# Nanobody mutations at the surface of a MerR family regulator

The target is a MerR family transcriptional regulator from Campylobacterales, and the sequence used may represent just one domain of the protein.

Target sequence: MDELFDLQLVSKLRLCIGEVSDITEINQRKLRYWEEKGIITSSTTKCGGNKLFDYVNIKKVTLIKEYLEEGFTLQASVKKAETRLVSTIEVFDKLQKEKV

The binder is a 125-residue nanobody (VHH), numbered sequentially along its chain rather than by an antibody scheme.

Starting nanobody: QVQLVESGGGSVQAGGSLRLSCAASGKGYLITAMGWFRQAPGKEREGVAALEDYDGSTYYADSVKGRFTVSLDNAKNTVYLQMNSLKPEDTALYYCAAGTEGPDDYLDPDEYNYWGQGTQVTVSA

A model of the two together, with the target as the first chain:
């Protein structure tokens, strides 16, 4: 399983809100609300203007959904997700700086 | 699923105060917004006050600004409406509502998924 994962490639993946919605099963209206509140962050490409979400934000959506299903509030779920993502963020920041 | 129960309604003379409560139960963790709505006889249901759960932002109809205050007790999943300087035109059946989708207009009743049964507020001249 781990032999098929390419962290460099994963760090470069960008998905639009509709694709995030399909993968995470969180409807787009809720994802836009989370973005508006600063829970997740997108970027705009210079060529298209579409808002795109990177792997860290997509994983954050999945973690938040998981905690919500366990009965935590949105605020608590966000904090828990952020805590679990600290090491992933550090790895991806290193990959970005190393020439990708 | 969310259940909402209002309390605190009653009769008061103009200039008086009342405090409404709305307790949420069931899957209350799904709530992103809570609002108070009212319907006088022969009129459409209208937004009065609302509260955004994530950041605590509040929204008020112009007719109640400065007189009504909405607040939330997160520990009890209970929203309150403090109504001061009441006027006869505030007489209505007051409903608590909860939304799970992040409203675009917090005072629009169509943005809310769950509704209480209502509590009557009557303000005498």
């Amino acid at each position: 399983m781990d032999e098929l994962f390419d962290l460099q490639l994963v760090s470069k993946l960008r998905l639009c809100i509709g694709e995030v919605s399909d993968i995470t099963e969180i409807n787009q209206r809720k994802l836009r609300y989370w973005e508006e509140k600063g829970i997740i962050t997108s970027s705009t490409t210079k060529c298209g203007g579409n808002k795109l979400f990177d792997y860290v934000n997509i994983k954050k959506v999945t973690l938040i959904k998981e905690y919500l299903e366990e009965g935590f509030t949105l605020q608590a779920s966000v904090k828990k997700a952020e805590t679990r993502l600290v090491s992933t963020i550090e790895v991806f920041d290193k990959l970005q700086k190393e020439k990708v | 699923q969310v259940q909402l129960v209002e309390s605190g309604g009653g009769s008061v003379q103009a200039g008086g105060s009342l405090r409404l409560s709305c307790a949420a139960s069931g899957k209350g963790y799904l709530i992103t917004a809570m609002g108070w709505f009212r319907q006088a006889p022969g009129k459409e249901r209208e937004g009065v006050a609302a509260l955004e759960d994530y950041d605590g932002s509040t929204y008020y109809a112009d007719s109640v600004k400065g007189r009504f205050t909405v607040s939330l007790d997160n520990a009890k999943n209970t929203v309150y409406l403090q109504m001061n300087s009441l006027k006869p035109e505030d007489t209505a059946l007051y409903y608590c509502a909860a939304g799970t989708e992040g409203p675009d207009d917090y005072l629009d009743p169509d943005e809310y998924n769950y509704w209480g049964q209502g509590t009557q507020v009557t303000v005498s001249a």

The site on the target comprises helical residues R29, K30, Y33, K37, K65, L68, E69, L74, Q75 and V78, together with loop residues I26, N27, I39, G71, F72 and T73. All structures and binding effects described here are computed, and none has been measured.

The starting nanobody has no reliably predicted pose on the target. Each variant is made from the best design so far and compared with it, and all mutations are in the nanobody.

## Y29S/L30W/T32D/T100D

Y29S/L30W/T32D in CDR1, combined with T100D in CDR3, is predicted to improve binding greatly. A defined complex now appears. Nanobody S29 hydrogen-bonds to the backbone of target L68 and rests against target G71. The new W30 lies against target I26, K30, K65 and L68, where its broad indole ring can cover aliphatic side chains and the hydrocarbon stems of lysines.

Target K30 also forms backbone hydrogen bonds with nanobody W30 and D100, and a salt bridge with nanobody D32, which contacts target Y33 as well. Nonpolar cover and charge pairing plausibly work together, but this variant cannot apportion the gain. All four mutations are carried forward.

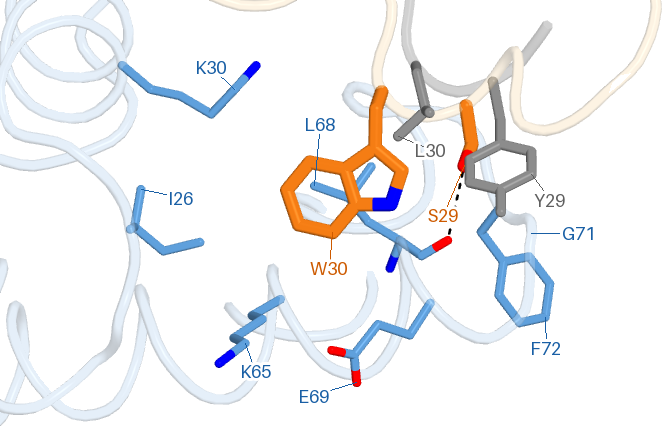
Y29S and L30W are shown near target I26, K30, K65, L68 and G71, with old side chains in gray, new ones in orange and target residues in blue. Dashes in these pictures mark polar contacts in a single prediction; only those that persist from model to model count as bonds in the text.

## D32Y/E52W/D55E/P103W

This variant, with mutations in all three CDRs, underperforms severely in silico and has no dependable pose. Beforehand, nanobody D32 pairs with target K30, while E52 and D55 both pair with target K37. Nanobody E52 also hydrogen-bonds to target Y33, and P103 only grazes target R29.

Replacing D32 and E52 with aromatics removes negative charge and adds bulk opposite the lysines. That is a likely cause of the decline, although D55E and P103W may contribute. The mutations are discarded.

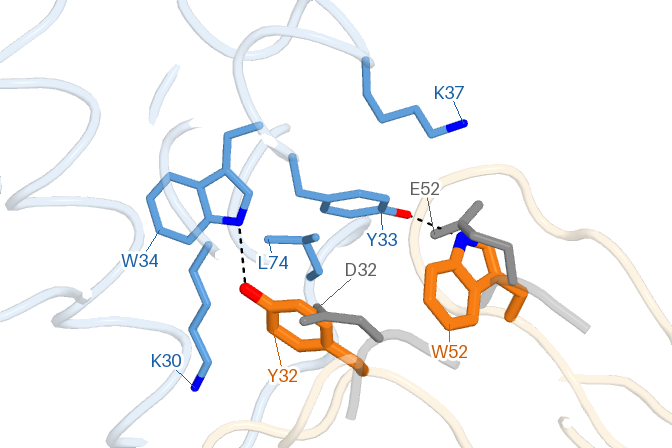
D32Y and E52W are shown with target K30, Y33, W34 and K37.

## G28I

G28I in CDR1 is computed to be favorable. Neither glycine nor isoleucine makes a lasting contact with the target, so the contacts do not explain the gain. A β-branched residue might restrict the loop just ahead of nanobody S29 and W30, but this is conjecture. I28 joins the best design so far.

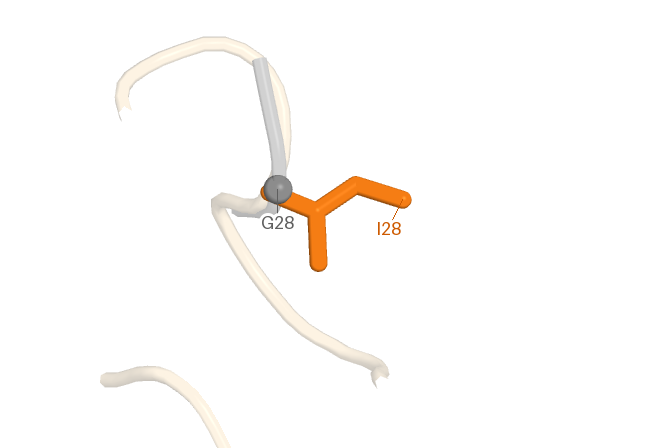
G28I is shown with no target residue close enough to be drawn.

## Y54W

Y54W in CDR2 leaves predicted binding essentially unchanged. The tyrosine sits against target K37, I39, L74 and Q75. Tryptophan keeps these partners, reaches target V78 and shows a backbone hydrogen bond to target Q75. This partly hydrophobic patch evidently has room for a larger ring, but the added contact brings no clear benefit. Y54 is retained.

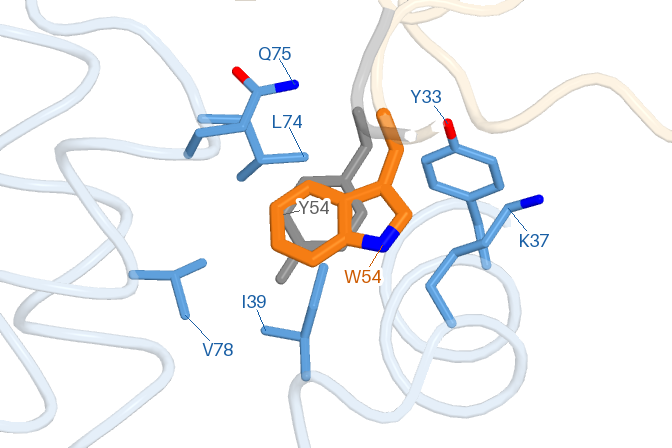
Y54W is shown among target K37, I39, L74, Q75 and V78.

## W30L/D32T/D100V/P103S

These CDR1 and CDR3 mutations make the design far inferior by the score. No reliable pose remains. The variant gives up the nanobody tryptophan that spans target I26, K30, K65 and L68, along with both aspartates that engage target K30. Nanobody P103 has only glancing contact with target R29 and Y33 before its replacement.

The result is consistent with the region around target K30 anchoring the complex, though it isolates no single residue. None of the mutations is kept.

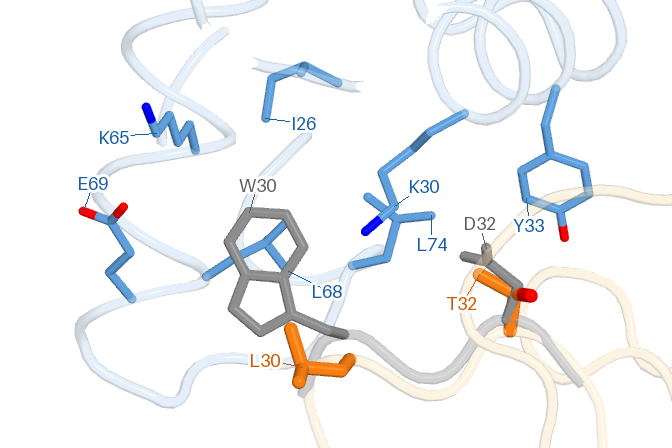
W30L and D32T are shown with target I26, K30, Y33, K65 and L68.

## A33S/D53T/E101Y/P103L

A33S in CDR1, D53T in CDR2 and E101Y/P103L in CDR3 together outperform the best design so far in silico. The clearest local change is at nanobody position 101. Glutamate there makes a backbone hydrogen bond to target R29, whereas tyrosine lies against target N27, R29 and K30. An aromatic face suits the long side chains of arginine and lysine.

Nanobody positions 33 and 53 have no persistent target contact before or after, and L103 only brushes target R29. Elsewhere, nanobody E52 loses its packing against target Y33 and K37, while nanobody D104 is no longer close to the like charge of target E36. The new aromatic contact and the relief of repulsion could both help, but their effects are not separated. All four mutations are adopted.

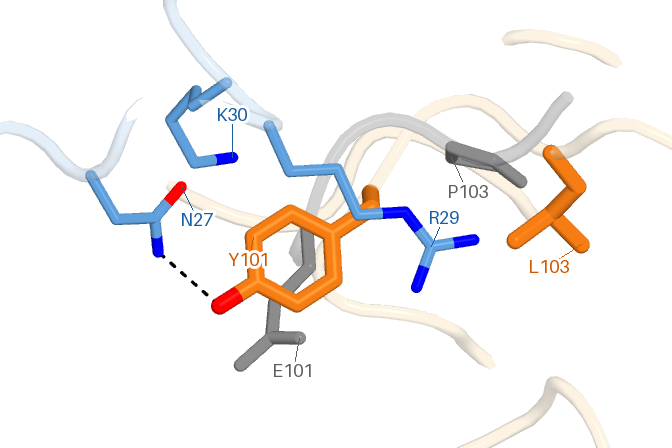
E101Y and P103L are shown beside target N27, R29 and K30.

## L107F

The CDR3 mutation L107F is computed to be about neutral. Neither side chain engages the target in a sustained way, so the larger hydrophobic group appears to have no target surface to cover. L107 stays.

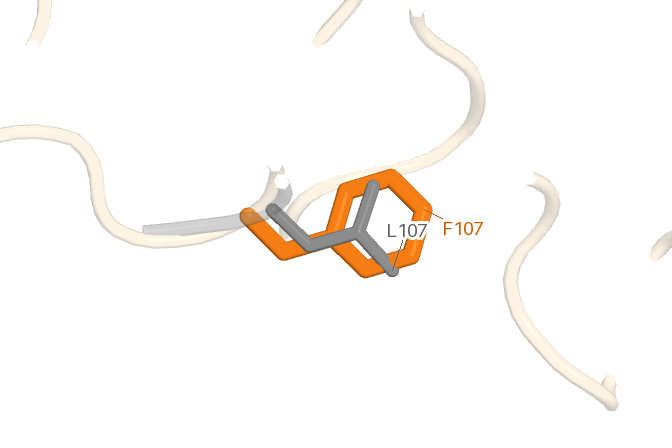
L107F is shown with no target residue within drawing range.

## D32A/D55N/D100S/G102D

Spanning all three CDRs, D32A/D55N/D100S/G102D is predicted to impair binding severely. The complex can no longer be modelled with confidence. The variant neutralizes nanobody D32 and D100, which meet target K30, and D55, which pairs with target K37. It also puts an aspartate at nanobody position 102, where glycine lightly touches target R29 and Y33.

The added acid does not compensate for those removed, which suggests that the placement of charge matters on this basic surface. The new side chain at 102 could also be harmful in itself. The variant is set aside.

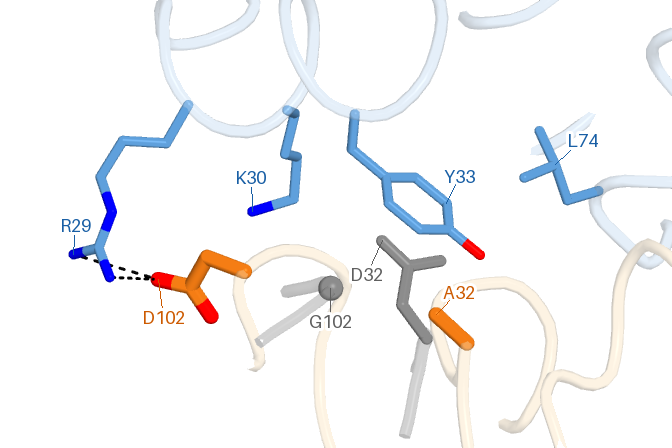
G102D and D32A are shown with target R29, K30, Y33 and L74.

## S29D/D55E/G102L/Y106S

The combination S29D/D55E/G102L/Y106S is computed to be strongly unfavorable, and it yields no credible pose. Nanobody S29 normally hydrogen-bonds to the backbone of target L68, beside target G71. If its partner is the carbonyl oxygen, a charged aspartate could not replace serine as the donor.

D55E lengthens the acid facing target K37. G102L adds bulk near target R29 and Y33, and Y106S removes a ring in marginal contact with target Y33. The harm cannot be assigned to any one of these, and none is carried forward.

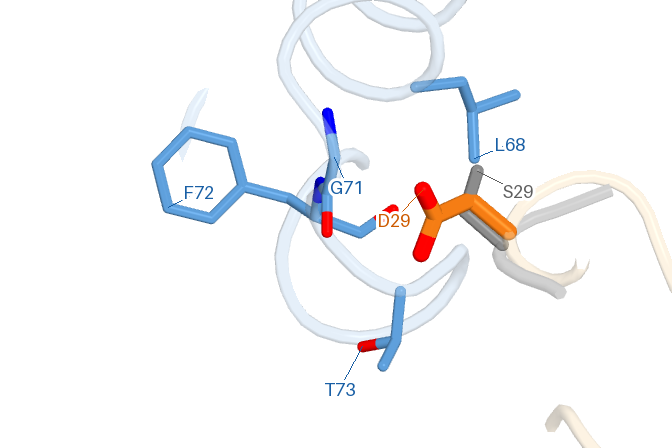
S29D is shown next to target L68, G71, F72 and T73.

## Y54G

Y54G in CDR2 falls far below the best design so far by the score. At this stage the tyrosine contacts target K37, I39, L74 and Q75 and, as tryptophan did, makes a backbone hydrogen bond to target Q75. Glycine holds none of these interactions.

This single mutation identifies nanobody position 54 as a major contributor to predicted binding. Removing the ring presumably uncovers the hydrophobic patch and may also loosen the loop. The tyrosine is kept.

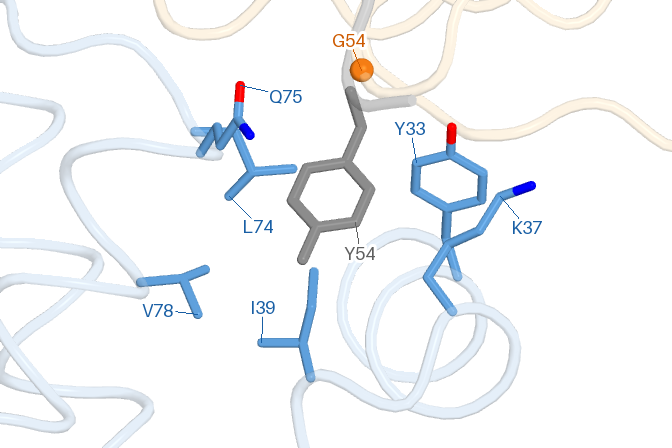
Y54G is shown opposite target K37, I39, L74, Q75 and V78.

## D105N

With D105N in CDR3, predicted binding stays about level. Neither the acid nor the amide has a stable partner on the target, so this charge appears to matter little despite the basic character of the site. The design keeps D105.

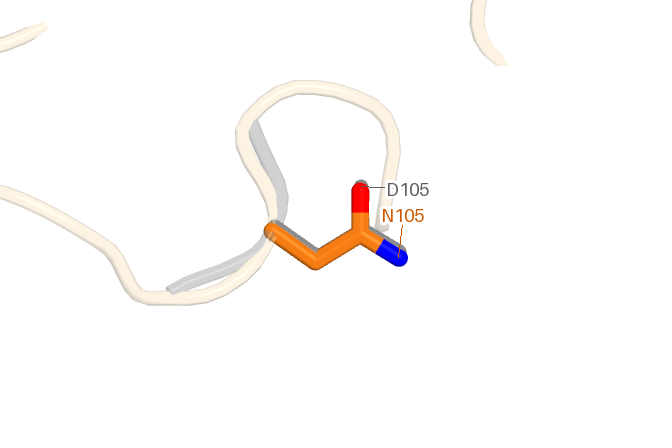
D105N is shown without target residues, as none lies close enough.

## D55G

D55G in CDR2 performs about as well in silico as the best design so far. The salt bridge to target K37 disappears, leaving the glycine in faint contact with target Q75. The neighboring nanobody Y54 also loses its backbone hydrogen bond to target Q75.

Both interactions therefore seem dispensable, perhaps because nanobody E52 can still pair with target K37 and the Y54 ring remains. Loss of the D55 charge alone is thus an unlikely explanation for the earlier result with D32A/D55N/D100S/G102D. With no gain from the mutation, D55 remains.

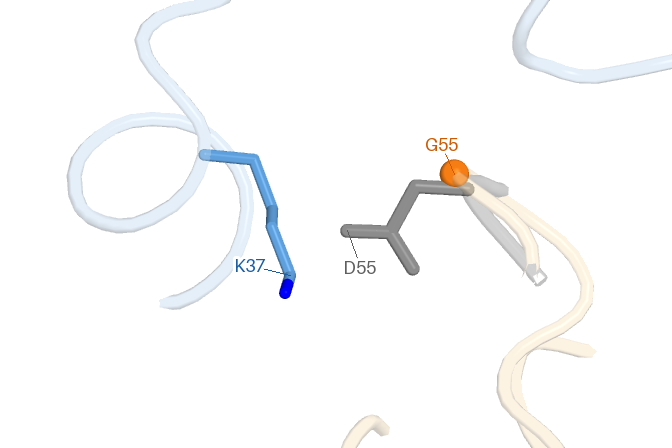
D55G is shown facing target K37.

## W30L/D32T/D100T/Y101E

Returning these four CDR1 and CDR3 positions to their starting residues is predicted to impair binding substantially. Nanobody L30 has no consistent target contact. T32 still meets target Y33 but cannot form the salt bridge to target K30, and T100 only skims that lysine.

Other interactions appear. Nanobody E101 hydrogen-bonds to target N27, contacts target R29 and K30, and forms a salt bridge with the arginine. Nanobody G102 gains a backbone hydrogen bond to target R29, and D55 settles against target K37. These additions apparently cannot offset the losses around target K30, and the reversions are dropped.

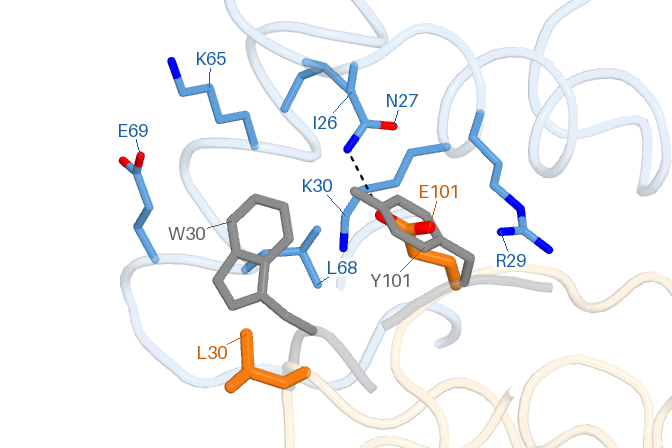
Y101E and W30L are shown with target I26, N27, R29, K30, K65 and L68.

## W30L

On its own, W30L in CDR1 is inferior by the score. Leucine preserves the backbone hydrogen bond to target K30 but loses the side-chain packing against target I26, K30, K65 and L68. A new backbone hydrogen bond from nanobody G102 to target R29 does not make up the difference.

Hydrophobicity alone seems insufficient here, and the reach and flat surface of the indole probably matter. The decline is smaller than for W30L/D32T/D100T/Y101E, implying that the other three reversions collectively add to the harm. W30 is retained.

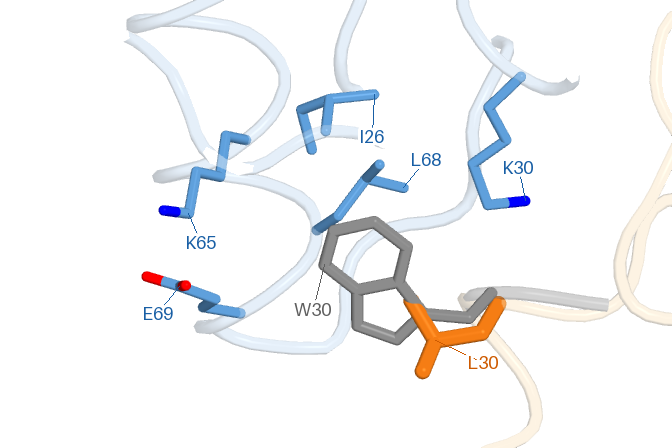
W30L is shown near target I26, K30, K65, L68 and E69.

## S29L/D55T/D100S/G102L

S29L/D55T/D100S/G102L, affecting every CDR, underperforms by a wide margin in silico. Its pose is too uncertain for new contacts to be assigned. Leucine at nanobody position 29 lacks the hydroxyl that bonds to the backbone of target L68, and it may crowd target G71. The variant also removes the acids facing target K37 and K30 and enlarges the residue beside target R29 and Y33.

Since D55G is tolerated, the other three mutations are the likelier causes, though threonine at 55 is not tested alone. The best design so far is unchanged.

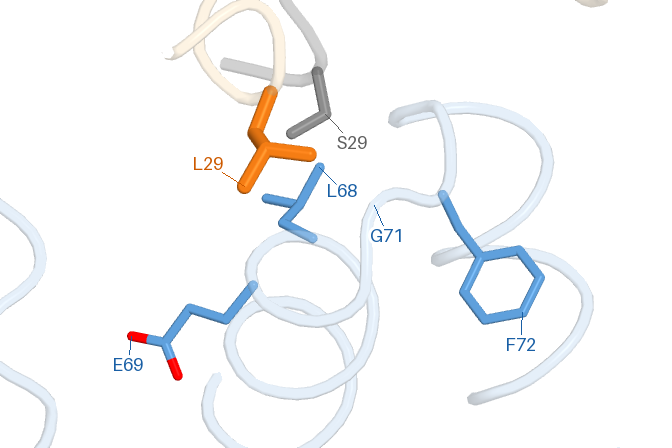
S29L is shown beside target L68, E69, G71 and F72.

## E111P

E111P in CDR3 has no appreciable effect on computed binding. The glutamate forms a salt bridge with target R29, whereas proline makes only slight contact with it. The ion pair seems to contribute little, as is common where water competes for charged groups. E111 is left in place.

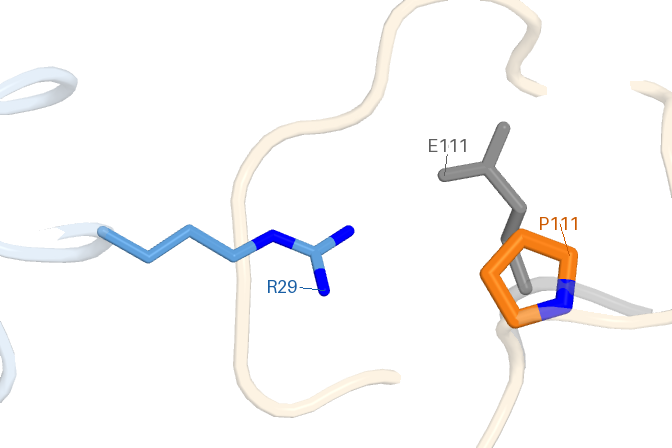
E111P is shown with target R29.

## Y54F

By the score, Y54F in CDR2 is comparable to the best design so far. Phenylalanine reproduces the contacts with target K37, I39, L74 and Q75, including the backbone hydrogen bond to the glutamine. Taken with Y54W and Y54G, this suggests that the patch needs the bulk of a ring and is indifferent to the hydroxyl. Y54 stays.

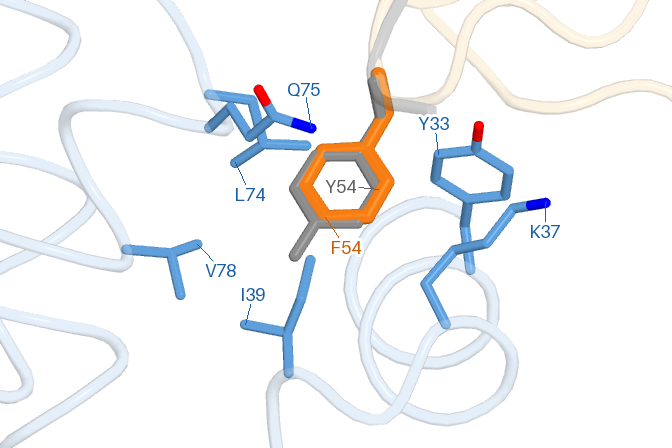
Y54F is shown among target Y33, K37, I39, L74 and Q75.

## G102N

G102N in CDR3 is computed to be unfavorable. Glycine makes only light contact with target R29 and Y33. Asparagine presses more fully against target Y33, but the adjacent nanobody Y101 loses its contact with target K30.

A side chain at 102 may displace the loop or disfavor a backbone conformation open to glycine. This reading also fits the poor results of the variants containing G102D or G102L, although those carry other mutations. G102 is kept.

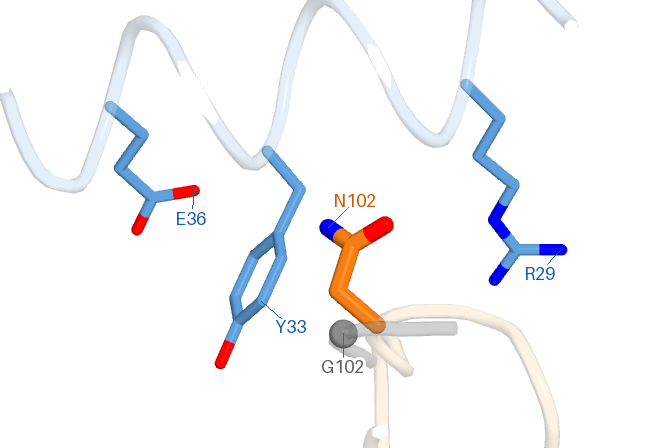
G102N is shown near target R29, Y33 and E36.

## Final design and interface preferences

The best design overall is the one reached with A33S/D53T/E101Y/P103L. It carries G28I/Y29S/L30W/T32D/A33S/D53T/T100D/E101Y/P103L relative to the starting nanobody, which it far outperforms in silico, and its interface is predicted with confidence.

Final nanobody: QVQLVESGGGSVQAGGSLRLSCAASGKISWIDSMGWFRQAPGKEREGVAALETYDGSTYYADSVKGRFTVSLDNAKNTVYLQMNSLKPEDTALYYCAAGDYGLDDYLDPDEYNYWGQGTQVTVSA

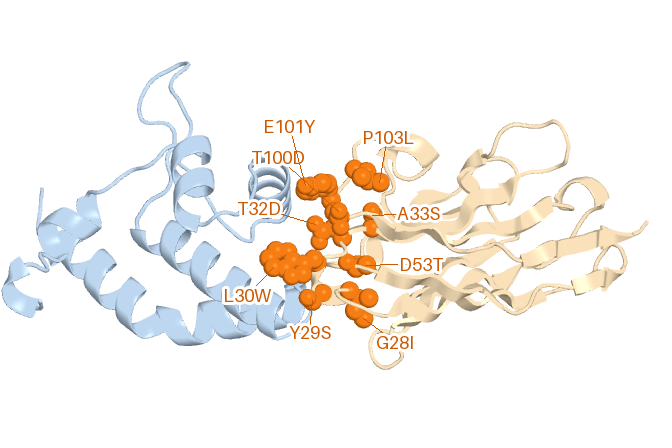
The final complex is shown with the target in pale blue, the nanobody in pale orange and the side chains that differ from the start as orange spheres.

The predictions favor two aromatic anchors on the nanobody, both supported by single mutations. Position 30 prefers tryptophan to leucine for covering target I26, K30, K65 and L68. Position 54 accepts tyrosine, phenylalanine or tryptophan against target K37, I39, L74 and Q75, but not glycine. Nanobody position 102 does best as glycine, and isoleucine is preferred to glycine at 28 for reasons the contacts do not reveal.

Around these anchors, the predictions favor nanobody D32 and D100 at target K30, S29 against the backbone of target L68, E52 at target Y33 and K37, and Y101 across target N27, R29 and K30. These preferences are less certain because the positions change only in combination. The salt bridges from nanobody D55 and E111 each appear expendable, and the mutations tried at 105 and 107 make little difference.

The changes to avoid, according to the predictions, are shrinking the tryptophan at nanobody position 30, removing the ring at 54, adding a side chain at 102 and, more tentatively, stripping the acids that face target K30.